# Changing a minibinder against RNA 2',3'-cyclic phosphodiesterase

The binder covered a largely hydrophobic surface on an RNA 2',3'-cyclic phosphodiesterase from Flavobacteriales. A target helix ran through the site, flanked by a strand and a short helical segment, with polar residues around the rim. All structures and binding outcomes described here were computed, and none was tested experimentally.

Target sequence: MSLYFIAVVPHKGLRQKARVFSKDFAERFNSVKSFENFPHITIIKPFHFDENQEKILVESFSLMNLKCTPFEVFLKNFGCFPNKEKPVIFIKPVNSTELQHLYDEVQPLMKFHSYAKIHPHLTVAYKDLSPENFQKAWQEYQTKTFEDSFMVDKICLFKHENKKWNLLKIKYLG

Starting 68-residue minibinder: MYRLTKLDVGAAMAAHSPDEINRKFRRSKITEDENGNVVVELGDKEVAEKTRRAADRQFGPAARALRQ

Predicted structure:
Amino acid sequence: MSLYFIAVVPHKGLRQKARVFSKDFAERFNSVKSFENFPHITIIKPFHFDENQEKILVESFSLMNLKCTPFEVFLKNFGCFPNKEKPVIFIKPVNSTELQHLYDEVQPLMKFHSYAKIHPHLTVAYKDLSPENFQKAWQEYQTKTFEDSFMVDKICLFKHENKKWNLLKIKYLG
Amino acid sequence: MYRLTKLDVGAAMAAHSPDEINRKFRRSKITEDENGNVVVELGDKEVAEKTRRAADRQFGPAARALRQ
Repeated sequence: MSLYFIAVVPHKGLRQKARVFSKDFAERFNSVKSFENFPHITIIKPFHFDENQEKILVESFSLMNLKCTPFEVFLKNFGCFPNKEKPVIFIKPVNSTELQHLYDEVQPLMKFHSYAKIHPHLTVAYKDLSPENFQKAWQEYQTKTFEDSFMVDKICLFKHENKKWNLLKIKYLG
Repeated sequence: MYRLTKLDVGAAMAAHSPDEINRKFRRSKITEDENGNVVVELGDKEVAEKTRRAADRQFGPAARALRQ
């Protein structure tokens, strides 16, 4: 069994801007996992799949007949998931309808999880953000401003290998 | 043996859950046709037909045309 997920990945310019924040968490709040990874918005949460049948997975991903065309995502400021043990801080997508529609098309064609309303987010700190450092950081990030946008013109399939998420396949929209 | 062509394979994840793929395709043979497309051969008629129906729903007549 190997671990995979499907996500939207912003272009390099926006990734560099988002990494400014994940770097800040690595330097000031002892939370390095987001900085060691890459900026993304998850569409299909991580799932296990038998790597011996990976060609079937890749073929299904590649050939999905999606009706979605490219769309713009607008990002504004920060949100959090204030989980008591593993809080998360993220950049907020303010227009979630198109991301939900993309999920609604992909999920029945890649049935790894039960259907759920998605809560799109571009994470800048998670997993190793302590509750204490979350409180300190959120006092600042709650009112911190950031605005940008990017075109979603593709989705990406990733495979987890050697403690790293590796790009396995790209599918372009419309 | 029942042959799943390119578009049938493309619909496999729509037709079956991951657990079903792992169980029902375990004995399948994954090969490539002369054009490099993924082809799957399996012995379960109902699994093959369910996959083909999903391909017909997703891809229409193109899926049937590839099956000869």

The binder's first helix lay across the target's Ile56, Ser60 and Leu63 and reached Leu109. Its second helix met the target's Phe49, two strands covered the region from Gln53 to Glu59, and its third helix reached Asn65. Each mutant was compared with the parent sequence, meaning the best design up to that point.

## 1. M13Q, N22M and F59Q

The binder's Met13 sat among the target's Phe49, Ile56, Leu57, Ser60, Met110 and Phe112. Binder Asn22 grazed target Asp50, and binder Phe59 rested against target Leu63 and Asn65.

Together the changes were predicted to be very harmful, leaving no reliable pose. Burying a polar amide in the greasy pocket around position 13 is a plausible cause, although the other changes may have contributed.

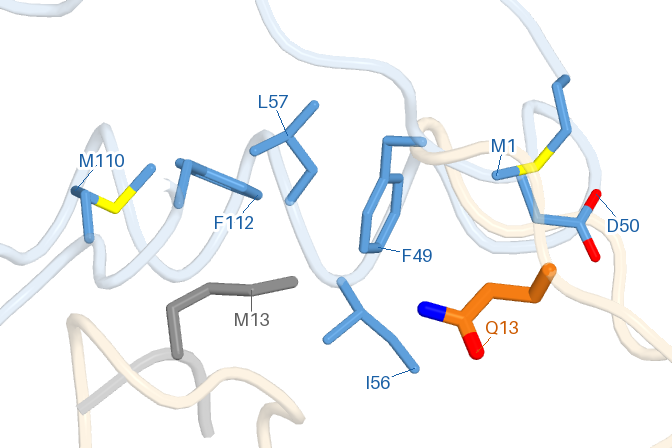
M13Q overlaid on the parent's pose, with the old side chain in gray, the new one in orange and target residues including Phe49, Leu57 and Met110 in blue. Dashes in these pictures mark polar contacts in a single prediction; the description keeps to bonds found in a majority of the models.

## 2. K6Y, L7M and Q58T

On the binder, Lys6 leaned on the target's Leu63, which Leu7 only brushed. Binder Gln58 contacted target Leu109 and exchanged hydrogen bonds with target Asn65, involving the backbone of each partner.

This mutant was expected to reduce affinity sharply, and it could not be placed with confidence. Threonine may be too short to reach the Asn65 backbone, but its effect was not isolated.

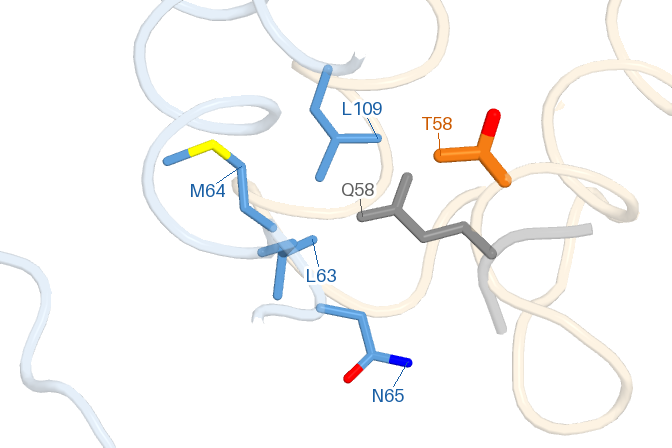
Q58T superimposed on the parent's pose, near the target's Leu63, Asn65 and Leu109.

## 3. V9I

Val9, in the binder's first helix, nestled against the target's Ile56 and Glu59, with its backbone hydrogen-bonded to Ser60.

The change was predicted to be deleterious. Isoleucine kept the same partners and the hydrogen bond, so the contacts do not explain the result. Perhaps valine already filled the available space.

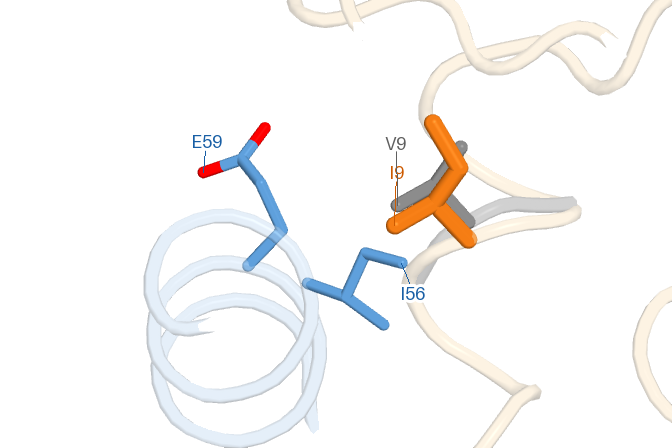
V9I beside the target's Ile56 and Glu59.

## 4. K6R, M13L and F59Y

The binder's Lys6 and Phe59 both touched the target's Leu63, and Phe59 also met Asn65. Binder Met13 occupied the hydrophobic pocket, with a backbone hydrogen bond to target Ser60.

The combination was predicted to be beneficial and became the parent sequence. Arg6 stayed against Leu63. Leu13 retained the target's Phe49, Leu57, Ser60, Met110 and Phe112 as neighbors, but gave up Ile56 and the hydrogen bond. Tyr59 kept its predecessor's contacts and added a hydrogen bond to the Leu63 backbone. That bond could have helped, as could filling the pocket with a less flexible side chain, but the credit belongs to the set.

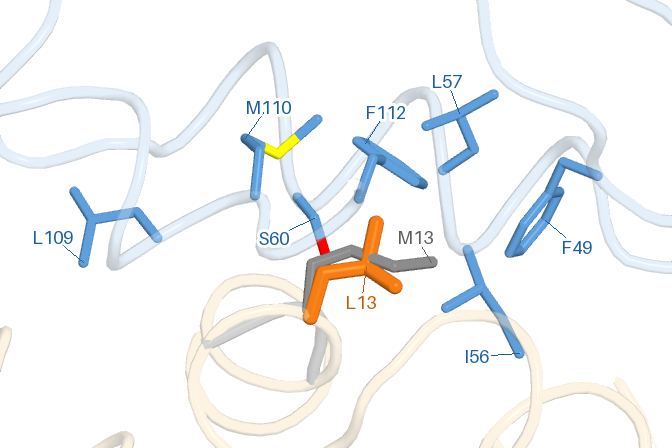
M13L among the target's Phe49, Leu57, Met110 and Phe112.

## 5. G10A, L13G and Y59F

Binder Gly10 lightly touched the target's Glu59, Ser60 and Leu63. The binder's Leu13 filled the pocket, and its Tyr59 was hydrogen-bonded to the backbone of target Leu63.

A steep loss of affinity was expected, with no dependable pose. Each change could have cost something: glycine would empty the pocket and loosen the helix, alanine might crowd the target's surface, and phenylalanine lacks the hydrogen-bonding hydroxyl.

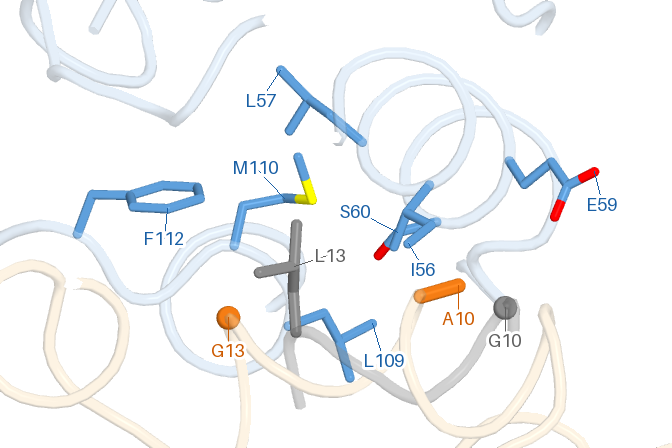
L13G and G10A near the target's Leu57, Glu59, Ser60 and Met110.

## 6. R6Y, R26S and Q58L

The binder's Arg6 lay against target Leu63, while its loop residue Arg26 skimmed target Gln53. Binder Gln58 still made its hydrogen bonds with target Asn65.

These changes were predicted to be strongly deleterious, and no convincing complex emerged. A leucine side chain cannot hydrogen-bond as glutamine does. However, both this mutant and mutant 2 combined the loss of Gln58 with a tyrosine at position 6, so either could be responsible.

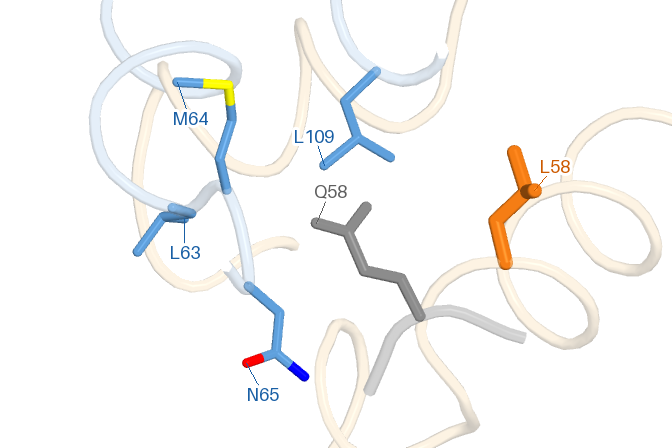
Q58L overlaid on the parent's pose, beside the target's Met64, Asn65 and Leu109.

## 7. L13Y, N22K and I30V

Binder Leu13 was seated between the target's Phe49, Leu57 and Met110. Binder Asn22 had glancing contacts with target Met1, Phe49, Asp50 and Gln53, and the binder's strand residue Ile30 covered target Lys55 and Ile56.

The prediction was that this set would be very harmful, and its position on the target was uncertain. Tyrosine may have been too bulky and polar for the pocket, while the smaller valine could have weakened the packing over Ile56.

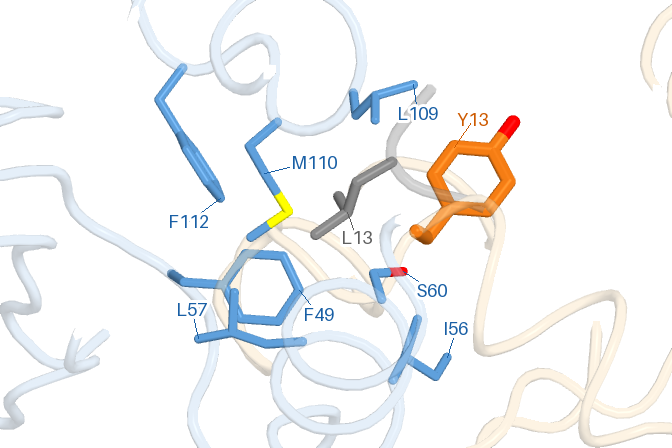
L13Y superimposed on the parent's pose, among the target's Phe49, Leu57, Met110 and Phe112.

## 8. N22G

Asn22, in the binder's second helix, sat at the rim of the site, only brushing the target's Met1, Phe49, Asp50 and Gln53.

Removing its side chain was expected to enhance affinity, and the change was carried into the parent sequence. Gly22 retained just a faint contact with Gln53. Elsewhere, the backbone of binder Leu13 gained a hydrogen bond to target Ser60, and binder Pro18 lost contact with target Lys111. Glycine usually destabilizes a helix, but here the extra room may have let the binder settle more comfortably.

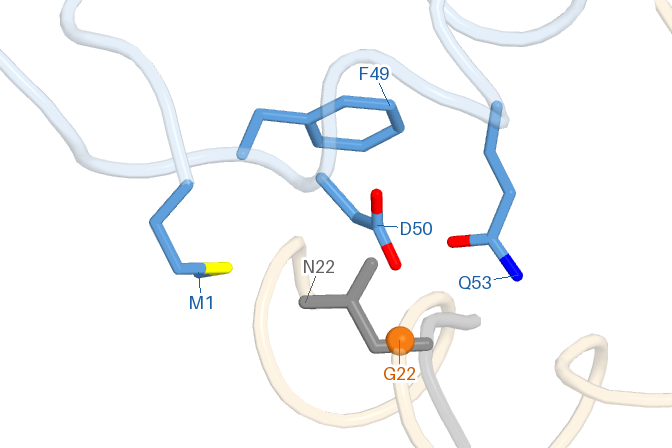
N22G near the target's Met1, Phe49, Asp50 and Gln53.

## 9. A11V, S17G and F25W

The binder's Ala11 grazed target Ser60, and its loop residue Ser17 had no persistent partner. Binder Phe25 lay over target Ile56, its backbone hydrogen-bonded to target Gln53.

Predicted affinity was greatly reduced, and the mutant had no trustworthy pose. Tryptophan may not have fitted over Ile56. Alternatively, a β-branched valine in the helix or a flexible glycine in the loop could have unsettled the binder itself.

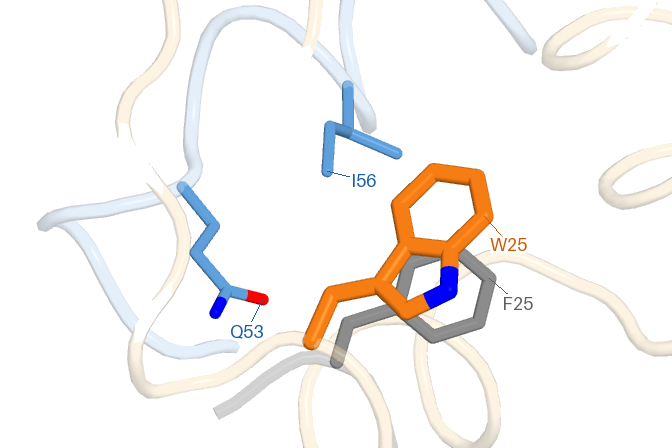
F25W beside the target's Gln53 and Ile56.

## 10. S17T, G22N and Y59F

Binder Ser17 made no lasting contact, and binder Gly22 just reached target Gln53. The binder's Tyr59 both touched target Leu63 and hydrogen-bonded to its backbone.

This combination was predicted to be highly deleterious. Thr17 brushed the target's Lys111, and Asn22 met its Met1 and hydrogen-bonded to the Asp50 backbone. Phe59 still touched Leu63 but lost the hydrogen bond. Binder Pro18 returned to Lys111 and the bond from binder Leu13 to target Ser60 disappeared, reversing the shifts seen with N22G. Undoing that change and removing the tyrosine hydroxyl probably outweighed the new rim contacts.

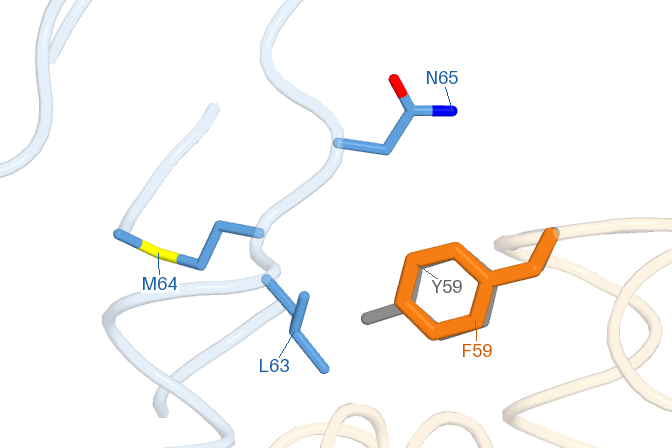
Y59F next to the target's Leu63, Met64 and Asn65.

## 11. E20S

Glu20, in the binder's second helix, had no steady contact with the target.

Its replacement was predicted to be very harmful. Ser20 made no steady contact either, but the interface shifted. The binder's Leu13 and Ala14 lost their backbone hydrogen bonds to the target's Ser60 and Leu109, respectively. Binder Pro18 moved from target Phe49 to Lys111, and the binder's Gly22 backbone gained a bond to target Gln53. The effect was presumably indirect, perhaps because glutamate supported the helix better than serine.

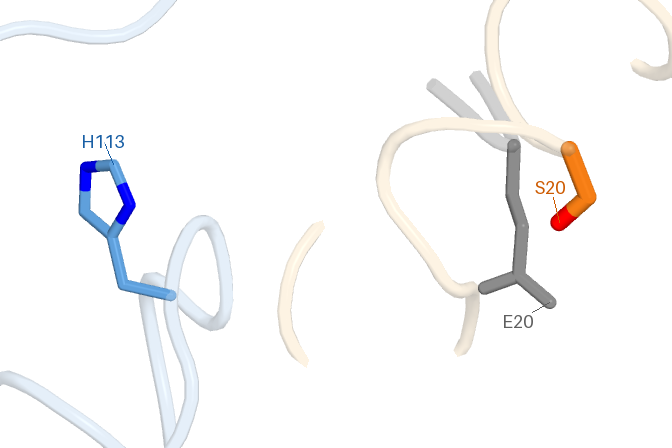
E20S shown with the target's His113.

## 12. L13F

Binder Leu13 now contacted the target's Phe49, Leu57, Ser60 and Met110, with its backbone bonded to Ser60.

Phenylalanine was expected to reduce affinity severely. The ring reached further, adding the target's Ile56 and Phe112, while binder Leu7 settled against target Leu63. But the Ser60 hydrogen bond was lost, as was the backbone bond between binder Ala14 and target Leu109, and binder Pro18 traded target Phe49 for Lys111. The ring probably overfilled the pocket and displaced the helix, so touching more of the target did not mean fitting it better.

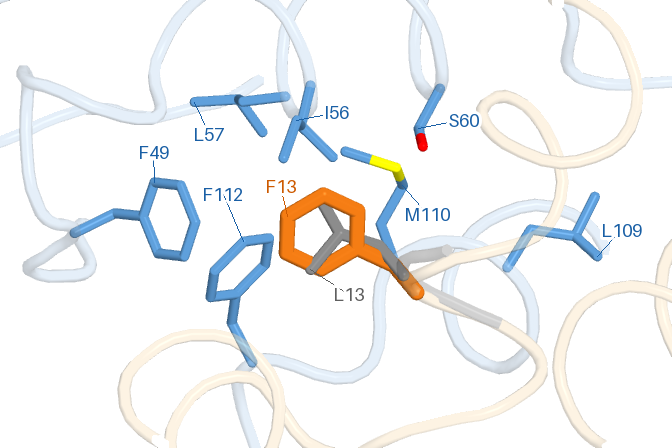
L13F among the target's Phe49, Ile56, Leu57, Met110 and Phe112.

## 13. L7R, A14T and P18A

The binder's Leu7 skimmed target Leu63, and its Pro18 rested on target Phe49. Binder Ala14 sat against target Leu109, the two joined by a hydrogen bond between their backbones.

The mutant was predicted to be strongly deleterious. Arg7 remained marginal, Thr14 touched Leu109 without the hydrogen bond, and Ala18 met the target's Phe112 in place of Phe49. Binder Arg6 picked up target Glu59, while binder Leu13 lost its bond to target Ser60. A branched residue at 14 or the loss of proline's rigidity may have unseated the end of the first helix.

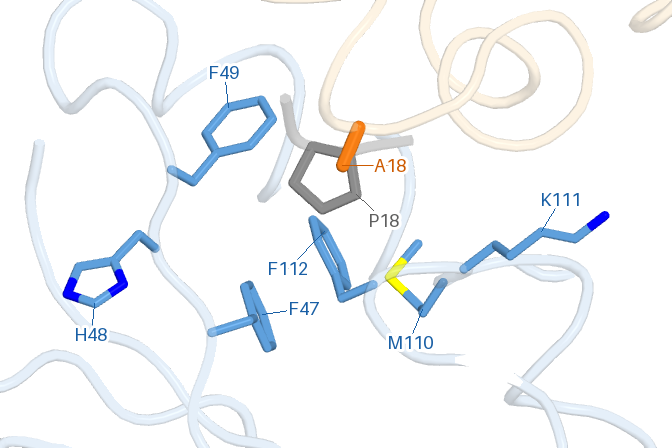
P18A near the target's Phe49, Lys111 and Phe112.

## 14. V40T

Val40, on a binder strand, pressed against the target's Ile56.

This single change was predicted to be very harmful, with no credible pose remaining. Threonine has nearly the shape of valine but exchanges a methyl for a hydroxyl, which suggests that the position needed to be nonpolar, whether for covering Ile56 or for the binder's own fold.

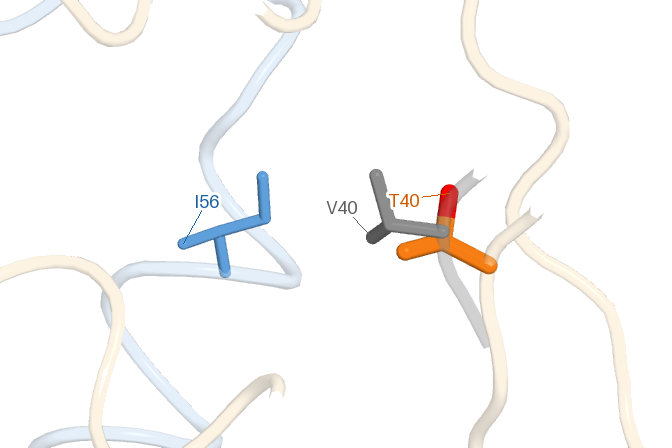
V40T beside the target's Ile56.

## 15. A14E, I21Y and E32A

Binder Ala14 adjoined target Leu109. Binder Ile21 contacted the target's Phe49 and Gln53, with a backbone hydrogen bond to the latter, and binder Glu32 formed a salt bridge with target Lys55.

Affinity was expected to fall sharply, and the complex could not be modelled reliably. A charge beside Leu109, a bulky ring against Phe49 and the missing salt bridge are all possible causes.

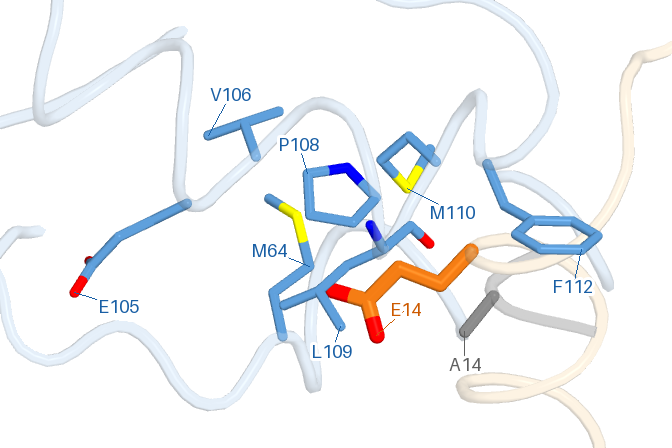
A14E overlaid on the parent's pose, near the target's Pro108, Leu109 and Met110.

## The resulting design

The best design was mutant 8, carrying K6R, M13L, N22G and F59Y. It was expected to bind better than the starting design, and its interface was predicted with confidence.

Final sequence: MYRLTRLDVGAALAAHSPDEIGRKFRRSKITEDENGNVVVELGDKEVAEKTRRAADRQYGPAARALRQ

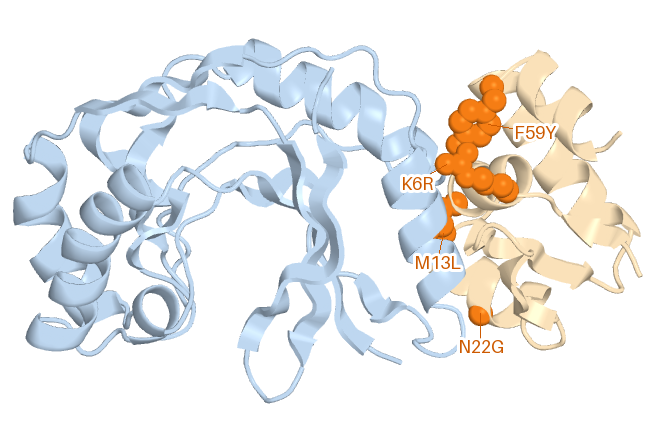
The final complex, with the target in pale blue, the binder in pale orange and the side chains that differ from the start as orange spheres.

## What this target wants from a binder

The predictions favor a medium-sized aliphatic residue at binder position 13, in the pocket formed by the target's Phe49, Leu57 and Met110. Leucine suited it, whereas phenylalanine was deleterious on its own. Around the target's Ile56, they favor a close nonpolar cover from binder Val9, Phe25, Ile30 and Val40, and argue against either isoleucine at 9 or threonine at 40.

At the rim, the predictions favor glycine over asparagine at binder position 22, and keeping Glu20 despite its lack of steady contacts. Other preferences rest on combined changes and are less certain. These are small residues at binder positions 10 and 14, Pro18 and Ile21 against target Phe49, Glu32 opposite target Lys55, Gln58 at target Asn65, and Arg6 and Tyr59 at target Leu63. Above all, the predictions discourage extra bulk or polarity in the hydrophobic center, and changes that pull the binder's Ala14 backbone away from the target's Leu109.